Biochemist: The target is a bacterial BrnT family toxin: MKIEKVVIPAGIENKIESKHNVRVNEIRQALINEPRIRFAEKGNVKGNDVYVAFGRTFGGRYLSVFFVYKPENKTGIVISARDMTKKERKAYGKK

The starting minibinder is: QEITMLKLLNFIFDIFAKDVKTVSDVRSQKSSLEEKAEELMKKFKVKRPDYFEDISSNELAQIVMQLLISKVEEKEKKEKKQ

Co-folded model of the target and the binder:
Amino acid sequence: MKIEKVVIPAGIENKIESKHNVRVNEIRQALINEPRIRFAEKGNVKGNDVYVAFGRTFGGRYLSVFFVYKPENKTGIVISARDMTKKERKAYGKK
Amino acid sequence: QEITMLKLLNFIFDIFAKDVKTVSDVRSQKSSLEEKAEELMKKFKVKRPDYFEDISSNELAQIVMQLLISKVEEKEKKEKKQ
């Protein structure tokens, strides 16, 4: 998968910041810094599936970023982001 | 009747995708998208995984708006090449 554009709706950005103390620049960093991307939920046959990106910010924070993917223009629409769980961090650290 | 949040999102997307040609069209539909999202979230029992927990009808509408904008921007690029 290639993500060429990342969009974070304003209401989602505010919710992520207030609930998880994750800033938009941290989300963008996690998505560009060699993320491990996994399928999360199937949409309809023609797209709009949900994926999770496991990535690390430049400051060393481990994030799970959830997004809906539009393959026709390689755009990720962010719906949630949070710190990785212990299980996710352990798996990510071992490669 | 049960529906996942992602299926509900895609249903709303499909309804509005027929009627929008430009980014301006999508933005003009903000109130209609918010009303439809609120209506359907009240009508259906919506199943939510953690990444859709606490998503409001307005936030759902914003996600759909961005998906619609992405669609119309791609369509506009193709039409300008002709």
């Amino acid at each position: 998968m290639k993500i060429e554009k990342v969009v974070i709706p304003a209401g989602i950005e505010n919710k992520i910041e207030s609930k998880h103390n994750v800033r938009v620049n941290e989300i963008r960093q996690a998505l560009i810094n060699e993320p491990r991307i996994r399928f999360a939920e199937k949409g309809n046959v023609k797209g709009n599936d949900v994926y999770v990106a496991f990535g690390r910010t430049f400051g060393g924070r481990y994030l799970s970023v959830f997004f809906v993917y539009k393959p026709e223009n390689k755009t990720g629409i962010v719906i949630s982001a949070r710190d990785m769980t212990k299980k996710e961090r352990k798996a990510y650290g071992k490669k | 009747q049960e529906i996942t949040m992602l299926k509900l999102l895609n249903f709303i997307f499909d309804i509005f995708a027929k009627d929008v040609k430009t980014v301006s069209d999508v933005r003009s539909q903000k109130s209609s998208l918010e009303e439809k999202a609120e209506e359907l979230m009240k009508k259906f029992k919506v199943k939510r995984p953690d990444y859709f927990e606490d998503i409001s009808s307005n936030e759902l509408a914003q996600i759909v708006m961005q998906l619609l904008i992405s669609k119309v921007e791609e369509k506009e690029k193709k039409e300008k090449k002709q």

Structural biologist: Every structure and binding effect we discuss is a computational prediction, not a measurement.

Biochemist: T4S, Y51N and Q66L together: good idea or bad idea for binding?

Structural biologist: Bad idea; predicted binding drops sharply. Binder Tyr51 lies against target Ala40, Val50, Phe66 and Ile79 and hydrogen-bonds to Glu41, whereas Asn51 contacts Arg82 instead. Ser4 bonds to target Glu41 and Leu66 adds target Pro9, but salt bridges elsewhere break. Losing the aromatic ring probably hurts, though no substitution is isolated. The starting design stays the parent, meaning the best so far.

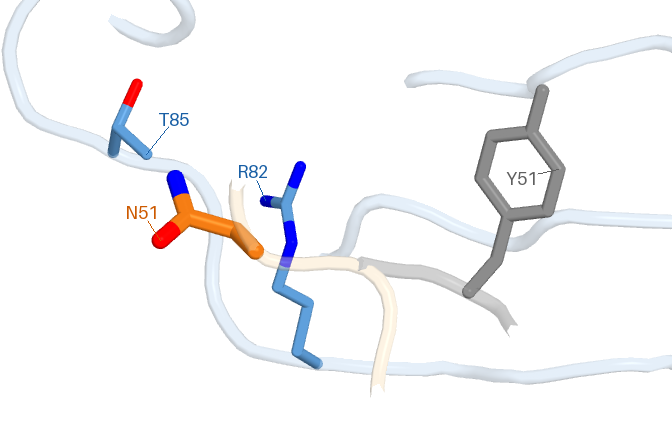
Y51N near target Arg82 and Thr85, with the old binder overlaid on the new pose (old side chain gray, new orange, target blue). Each close-up shows one of several predicted models, with close polar atoms joined by dashes; the text goes by what most predictions agree on, which may be fewer bonds.

Biochemist: Does L6Y disrupt the binder's association with the target?

Structural biologist: Yes, the modelled association weakens. Leu6, in the binder's first helix, rests on target Glu41, Gly43 and Val50. Tyrosine keeps those and adds hydrogen bonds to target Asn48 and Asp49, so the contacts don't explain the loss.

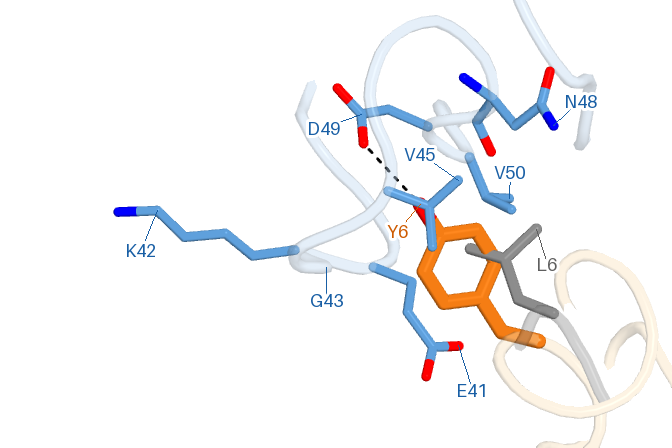
L6Y among target Glu41, Gly43, Asn48, Asp49 and Val50.

Biochemist: Would L67I be considered an affinity-maturing change?

Structural biologist: No, predicted affinity stays flat. In the binder's third helix, either isomer covers target Val68, Lys70 and Ile77, and isoleucine also reaches Asn48. The patch seems to accept both shapes. Leucine stays.

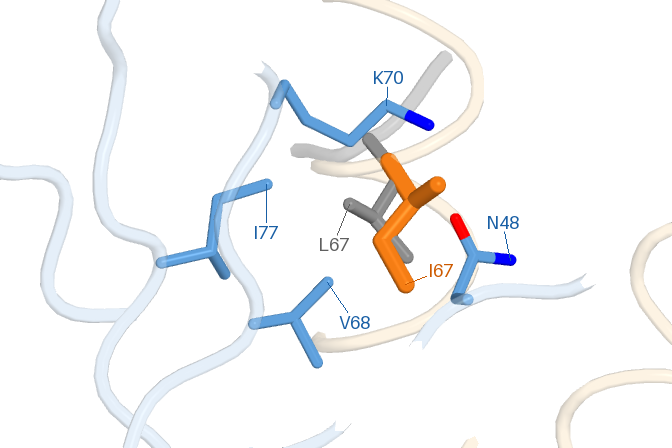
L67I beside target Asn48, Val68, Lys70 and Ile77.

Biochemist: Are E59R, I63T and Q66R a good idea or a bad one?

Structural biologist: Bad; expected binding falls steeply, and no reliable bound arrangement emerges. In the parent, Glu59 pairs with target Lys15, Ile63 sits on target Ile12 and Ile79, and Gln66 on target Val7 and Ile77. Charge repulsion and lost hydrophobic surface are plausible causes, but they can't be separated.

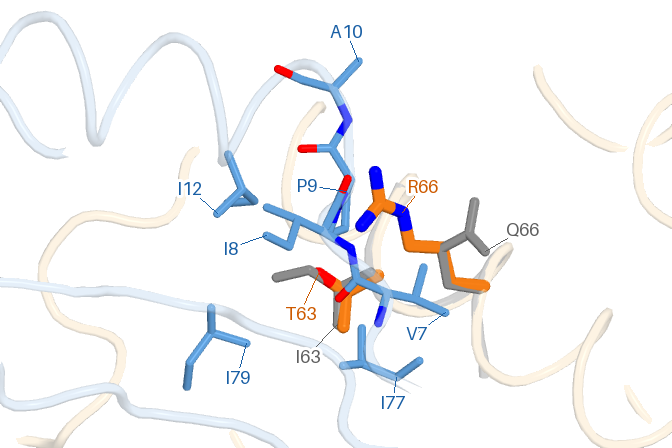
Q66R and I63T overlaid on the earlier pose, near target Val7, Ile12, Ile77 and Ile79.

Biochemist: Does K71D disrupt association?

Structural biologist: No, association is predicted to improve. Lys71, in the binder's third helix, has no stable partner, while aspartate forms a salt bridge with target Lys70. Offering that lysine an opposite charge probably explains the gain. This becomes the parent.

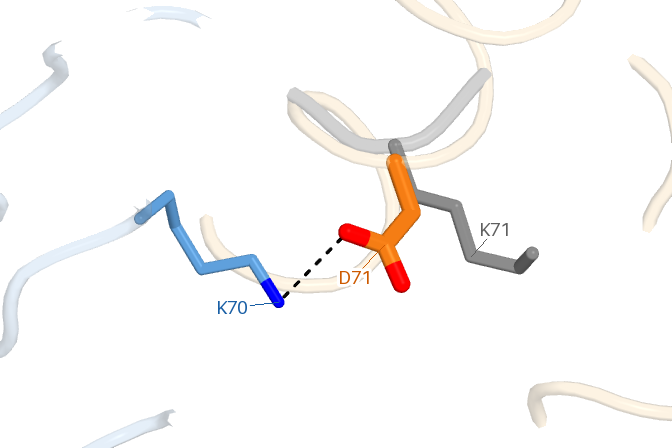
K71D next to target Lys70.

Biochemist: Would S70N mature affinity?

Structural biologist: No, computed affinity is about level. Both serine and asparagine hydrogen-bond to Asn73 in a target loop. Asparagine gives up a backbone bond and leans on target Lys70, apparently an even trade. The parent is unchanged.

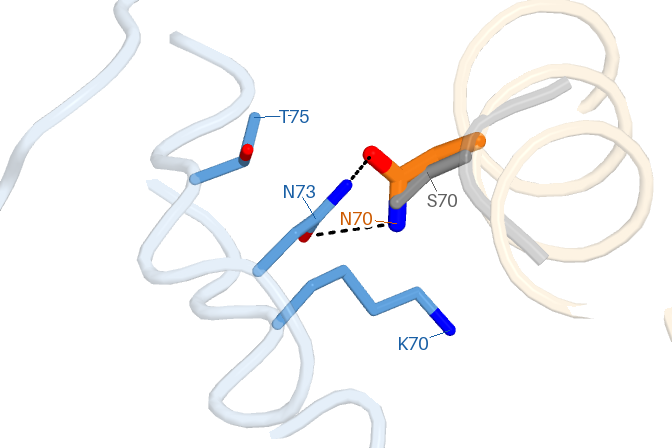
S70N with target Lys70, Asn73 and Thr75.

Biochemist: And I55F, good or bad for binding?

Structural biologist: Bad; modelled binding drops. Ile55, in a binder loop, only grazes target Ile12 and Ile79, and phenylalanine presses on both, plus Lys15. However, binder Asp50 and Asp54 lose their salt bridges to target Arg82 and Lys19, which may outweigh the added packing.

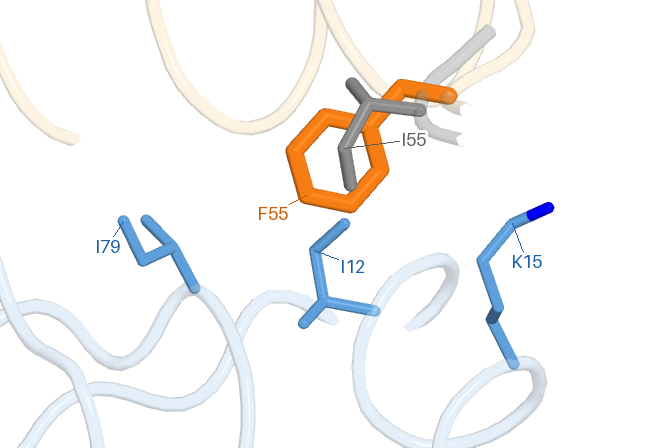
I55F against target Ile12, Lys15 and Ile79.

Biochemist: Do L6E, E59T and S70G disrupt association?

Structural biologist: Yes, severely, in the prediction. Glu6 brings negative charge close to target Glu41 and Asp49. Thr59 cannot make the salt bridge to target Lys15, and Gly70 loses the hydrogen bonds to target Asn73. Any of them could contribute.

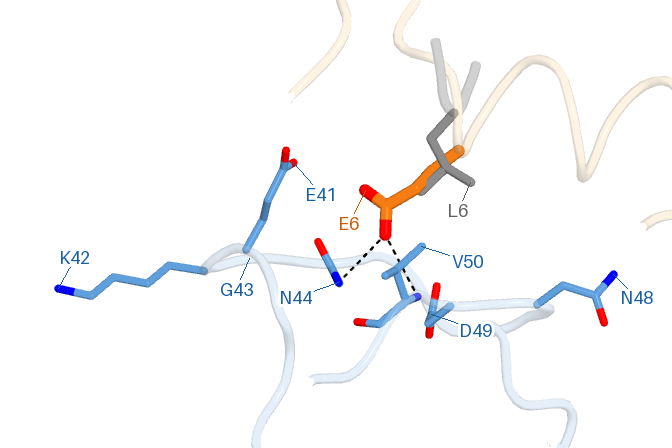
L6E near target Glu41, Asp49 and Val50.

Biochemist: Would N10S count as affinity-maturing?

Structural biologist: No, it erodes predicted affinity. Asn10, in the binder's first helix, hydrogen-bonds to target Asn48, and serine seems too short to do so. The bridge from binder Asp71 to target Lys70 also disappears.

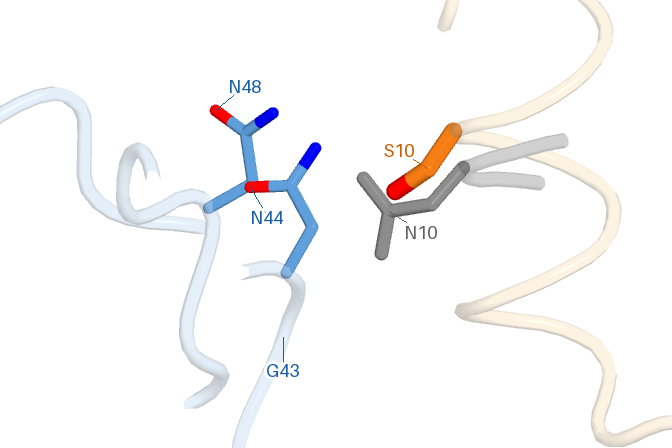
N10S facing target Gly43, Asn44 and Asn48.

Biochemist: What about D50H, I63F and L67Q: good idea or bad?

Structural biologist: Bad; computed binding falls a long way. His50 touches target Phe66 but forfeits the salt bridge to Arg82. Binder Phe63 spreads onto target Val68 and Ile77, while Gln67 keeps only Ile77 of leucine's partners. The lost charge pair and a polar group on a hydrophobic patch are both suspects.

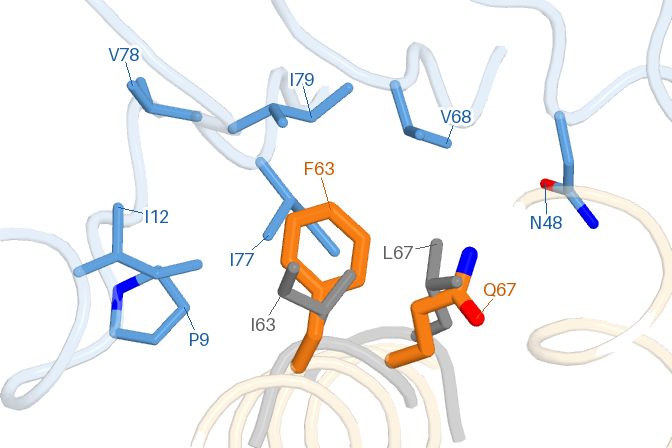
I63F and L67Q near target Ile12, Val68, Ile77 and Ile79.

Biochemist: Do D50E, Q66E and S70N disrupt association?

Structural biologist: No, they are expected to promote it. The longer Glu50 keeps the bridge to target Arg82 and also reaches Phe66. Glu66 lies on target Val7, Pro9 and Ile77 as glutamine does. Asn70 bonds to target Asn73 and rests on Lys70 and Thr75, while binder Asn10 and Asp14 engage target Asn44. S70N alone is neutral, so the other substitutions probably matter, but neither is isolated. All three enter the parent.

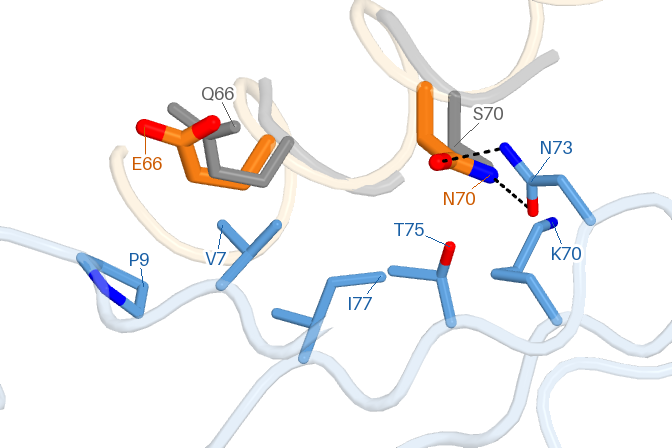
S70N and Q66E with target Val7, Pro9, Lys70, Asn73, Thr75 and Ile77.

Biochemist: Would N10S mature affinity in this parent?

Structural biologist: No, modelled affinity declines. Serine loses asparagine's bond to target Asn48 and its packing on Asn44, and binder Asp14 lets go of Asn44 too. Reaching this target loop appears to matter in both backgrounds.

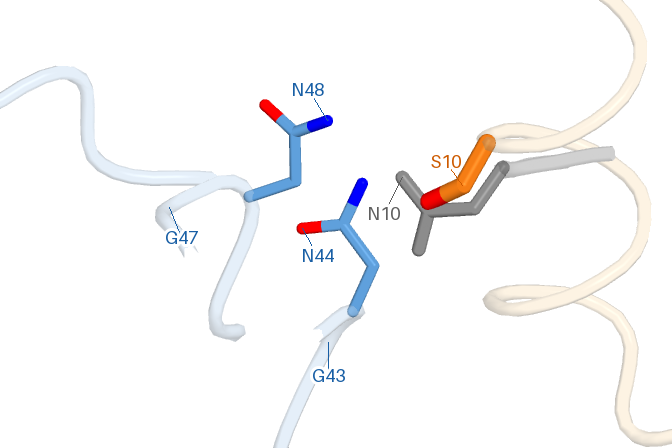
N10S beside target Asn44, Gly47 and Asn48.

Biochemist: K47R, I55F and I63L: good or bad?

Structural biologist: Neither, really. Predicted binding holds steady. Binder position 47 has no lasting target contact with either residue. Phe55 gains packing on target Ile12, Lys15 and Ile79, while Leu63 only skims the isoleucines that Ile63 covers. None is kept.

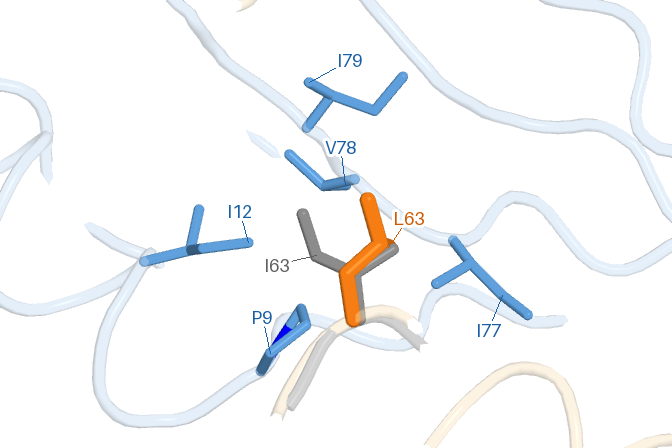
I63L near target Pro9, Ile12, Ile77 and Ile79.

Biochemist: Do N10Q, F13Y and D71K disrupt association?

Structural biologist: Yes, computed association suffers. Gln10 keeps target Asn44 but misses the bond to Asn48. Tyr13 loses phenylalanine's faint contacts, and Lys71 removes the bridge to target Lys70. The changes at binder positions 10 and 71 are the likelier causes, given the earlier single substitutions.

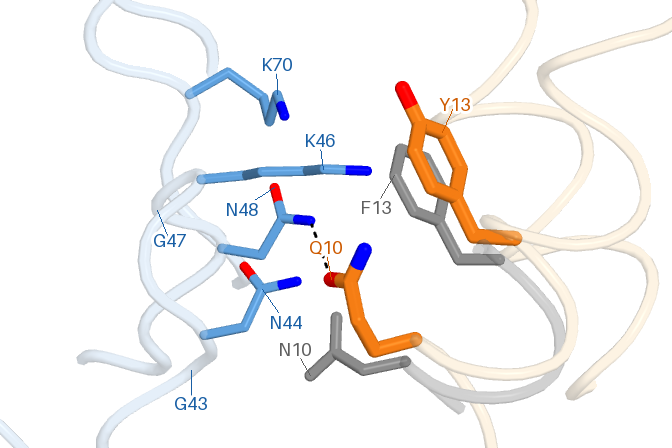
N10Q and F13Y near target Asn44, Asn48 and Lys70.

Biochemist: Is I63L alone affinity-maturing?

Structural biologist: No, expected affinity hardly moves. Here leucine covers target Ile12 and Ile79 like isoleucine and adds Pro9, while binder Tyr51 slips off Ile79. Similar size and hydrophobicity seem sufficient. The parent keeps Ile63.

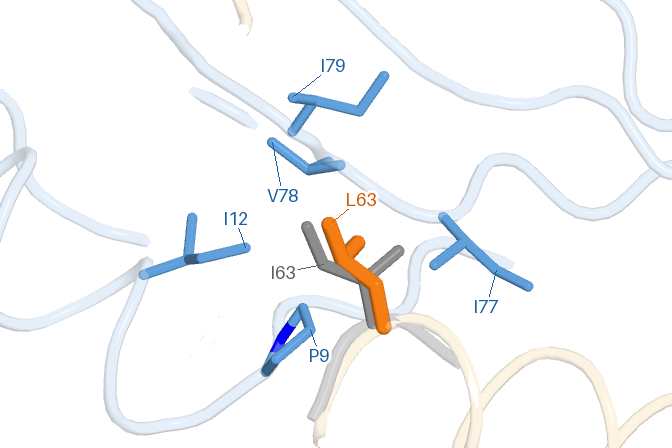
I63L against target Pro9, Ile12 and Ile79.

Biochemist: Is N70F a good idea or a bad one?

Structural biologist: Bad; predicted binding plunges. The ring touches target Lys70, Glu72, Asn73 and Thr75 but cannot replace asparagine's hydrogen bond to Asn73. Binder Leu67 also loses target Val68 and Lys70. This polar site seems to suit a small hydrogen-bonding residue, and the bulk may displace neighbouring packing.

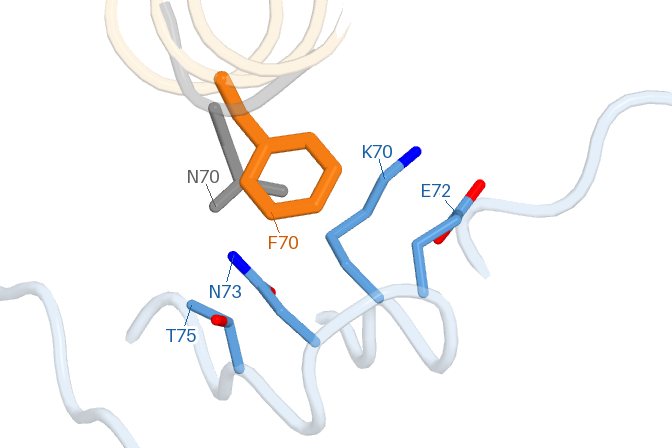
N70F among target Lys70, Glu72, Asn73 and Thr75.

Biochemist: Does I55F alone disrupt association in the current parent?

Structural biologist: No, modelled association is essentially unaffected. Phenylalanine firms up the light contact with target Ile12 and Ile79, and this time the loop's salt bridges survive, which may be why it is tolerated. Binder Asp14 loses its bond to target Asn44, though. Ile55 stays.

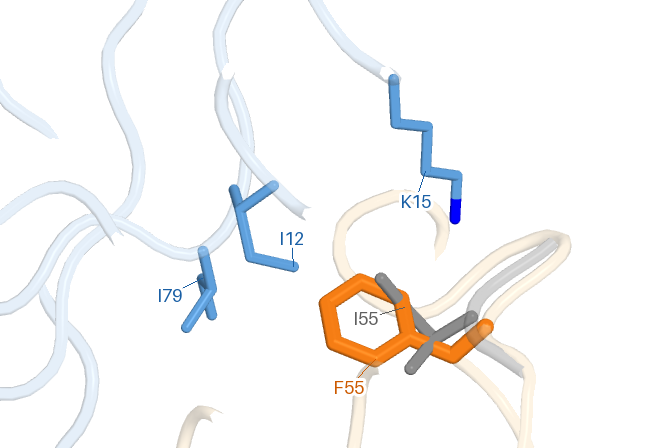
I55F beside target Ile12, Lys15 and Ile79.

Biochemist: Would N10D, F13L and E50Q mature affinity?

Structural biologist: No, they lower predicted affinity. Asp10 still bonds to target Asn48, and Leu13 is as peripheral as phenylalanine. Gln50 reduces the salt bridge with target Arg82 to a hydrogen bond and leaves Phe66. That may be the cost, but binder Asp14 also loses target Asn44, and nothing is isolated.

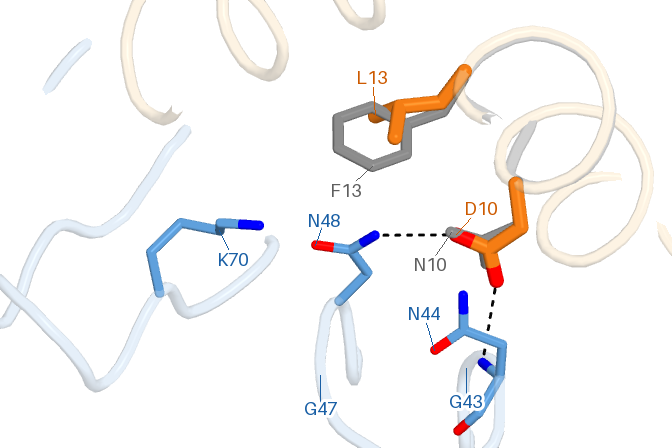
N10D and F13L near target Asn44, Asn48 and Lys70.

Biochemist: Which design comes out best overall?

Structural biologist: The one carrying D50E, Q66E, S70N and K71D. It has a confidently modelled interface and is predicted to bind far better than the start.

Its sequence is: QEITMLKLLNFIFDIFAKDVKTVSDVRSQKSSLEEKAEELMKKFKVKRPEYFEDISSNELAQIVMELLINDVEEKEKKEKKQ

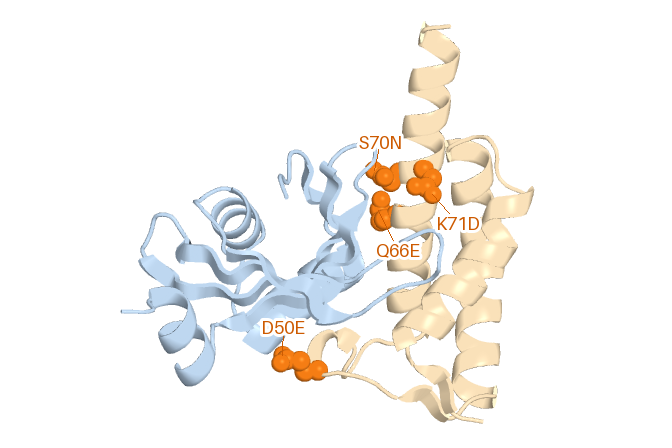
The final complex, with the target pale blue, the binder pale orange and side chains that differ from the start as orange spheres.

Biochemist: So what does this target want from a binder?

Structural biologist: The predictions favor hydrophobic cover surrounded by acidic residues. Binder Tyr51 lies across target Ala40, Val50, Phe66 and Ile79, and Leu6 also rests on Val50. Binder positions 63 and 67 take leucine or isoleucine, over target Ile12 and Ile79, and Val68 and Ile77, respectively.

Around these, binder Glu50, Asp54, Glu59, Asp71 and Glu73 pair with target Arg82, Lys19, Lys15, Lys70 and Lys5, in that order, with the clearest evidence for Asp71. Binder position 10 favors asparagine, which reaches target Asn48, and position 70 a small polar residue that bonds to target Asn73.

The predictions argue against shortening binder Asn10, placing tyrosine at 6 or placing phenylalanine at 70, and phenylalanine at 55 brings no gain. Less certainly, since these changes come in groups, they discourage removing the Tyr51 ring, making 63 or 67 polar, putting an acid at 6, or dropping the negative charge at 50 or 59. Extra contacts seem to offer little when they cost an existing salt bridge or hydrogen bond.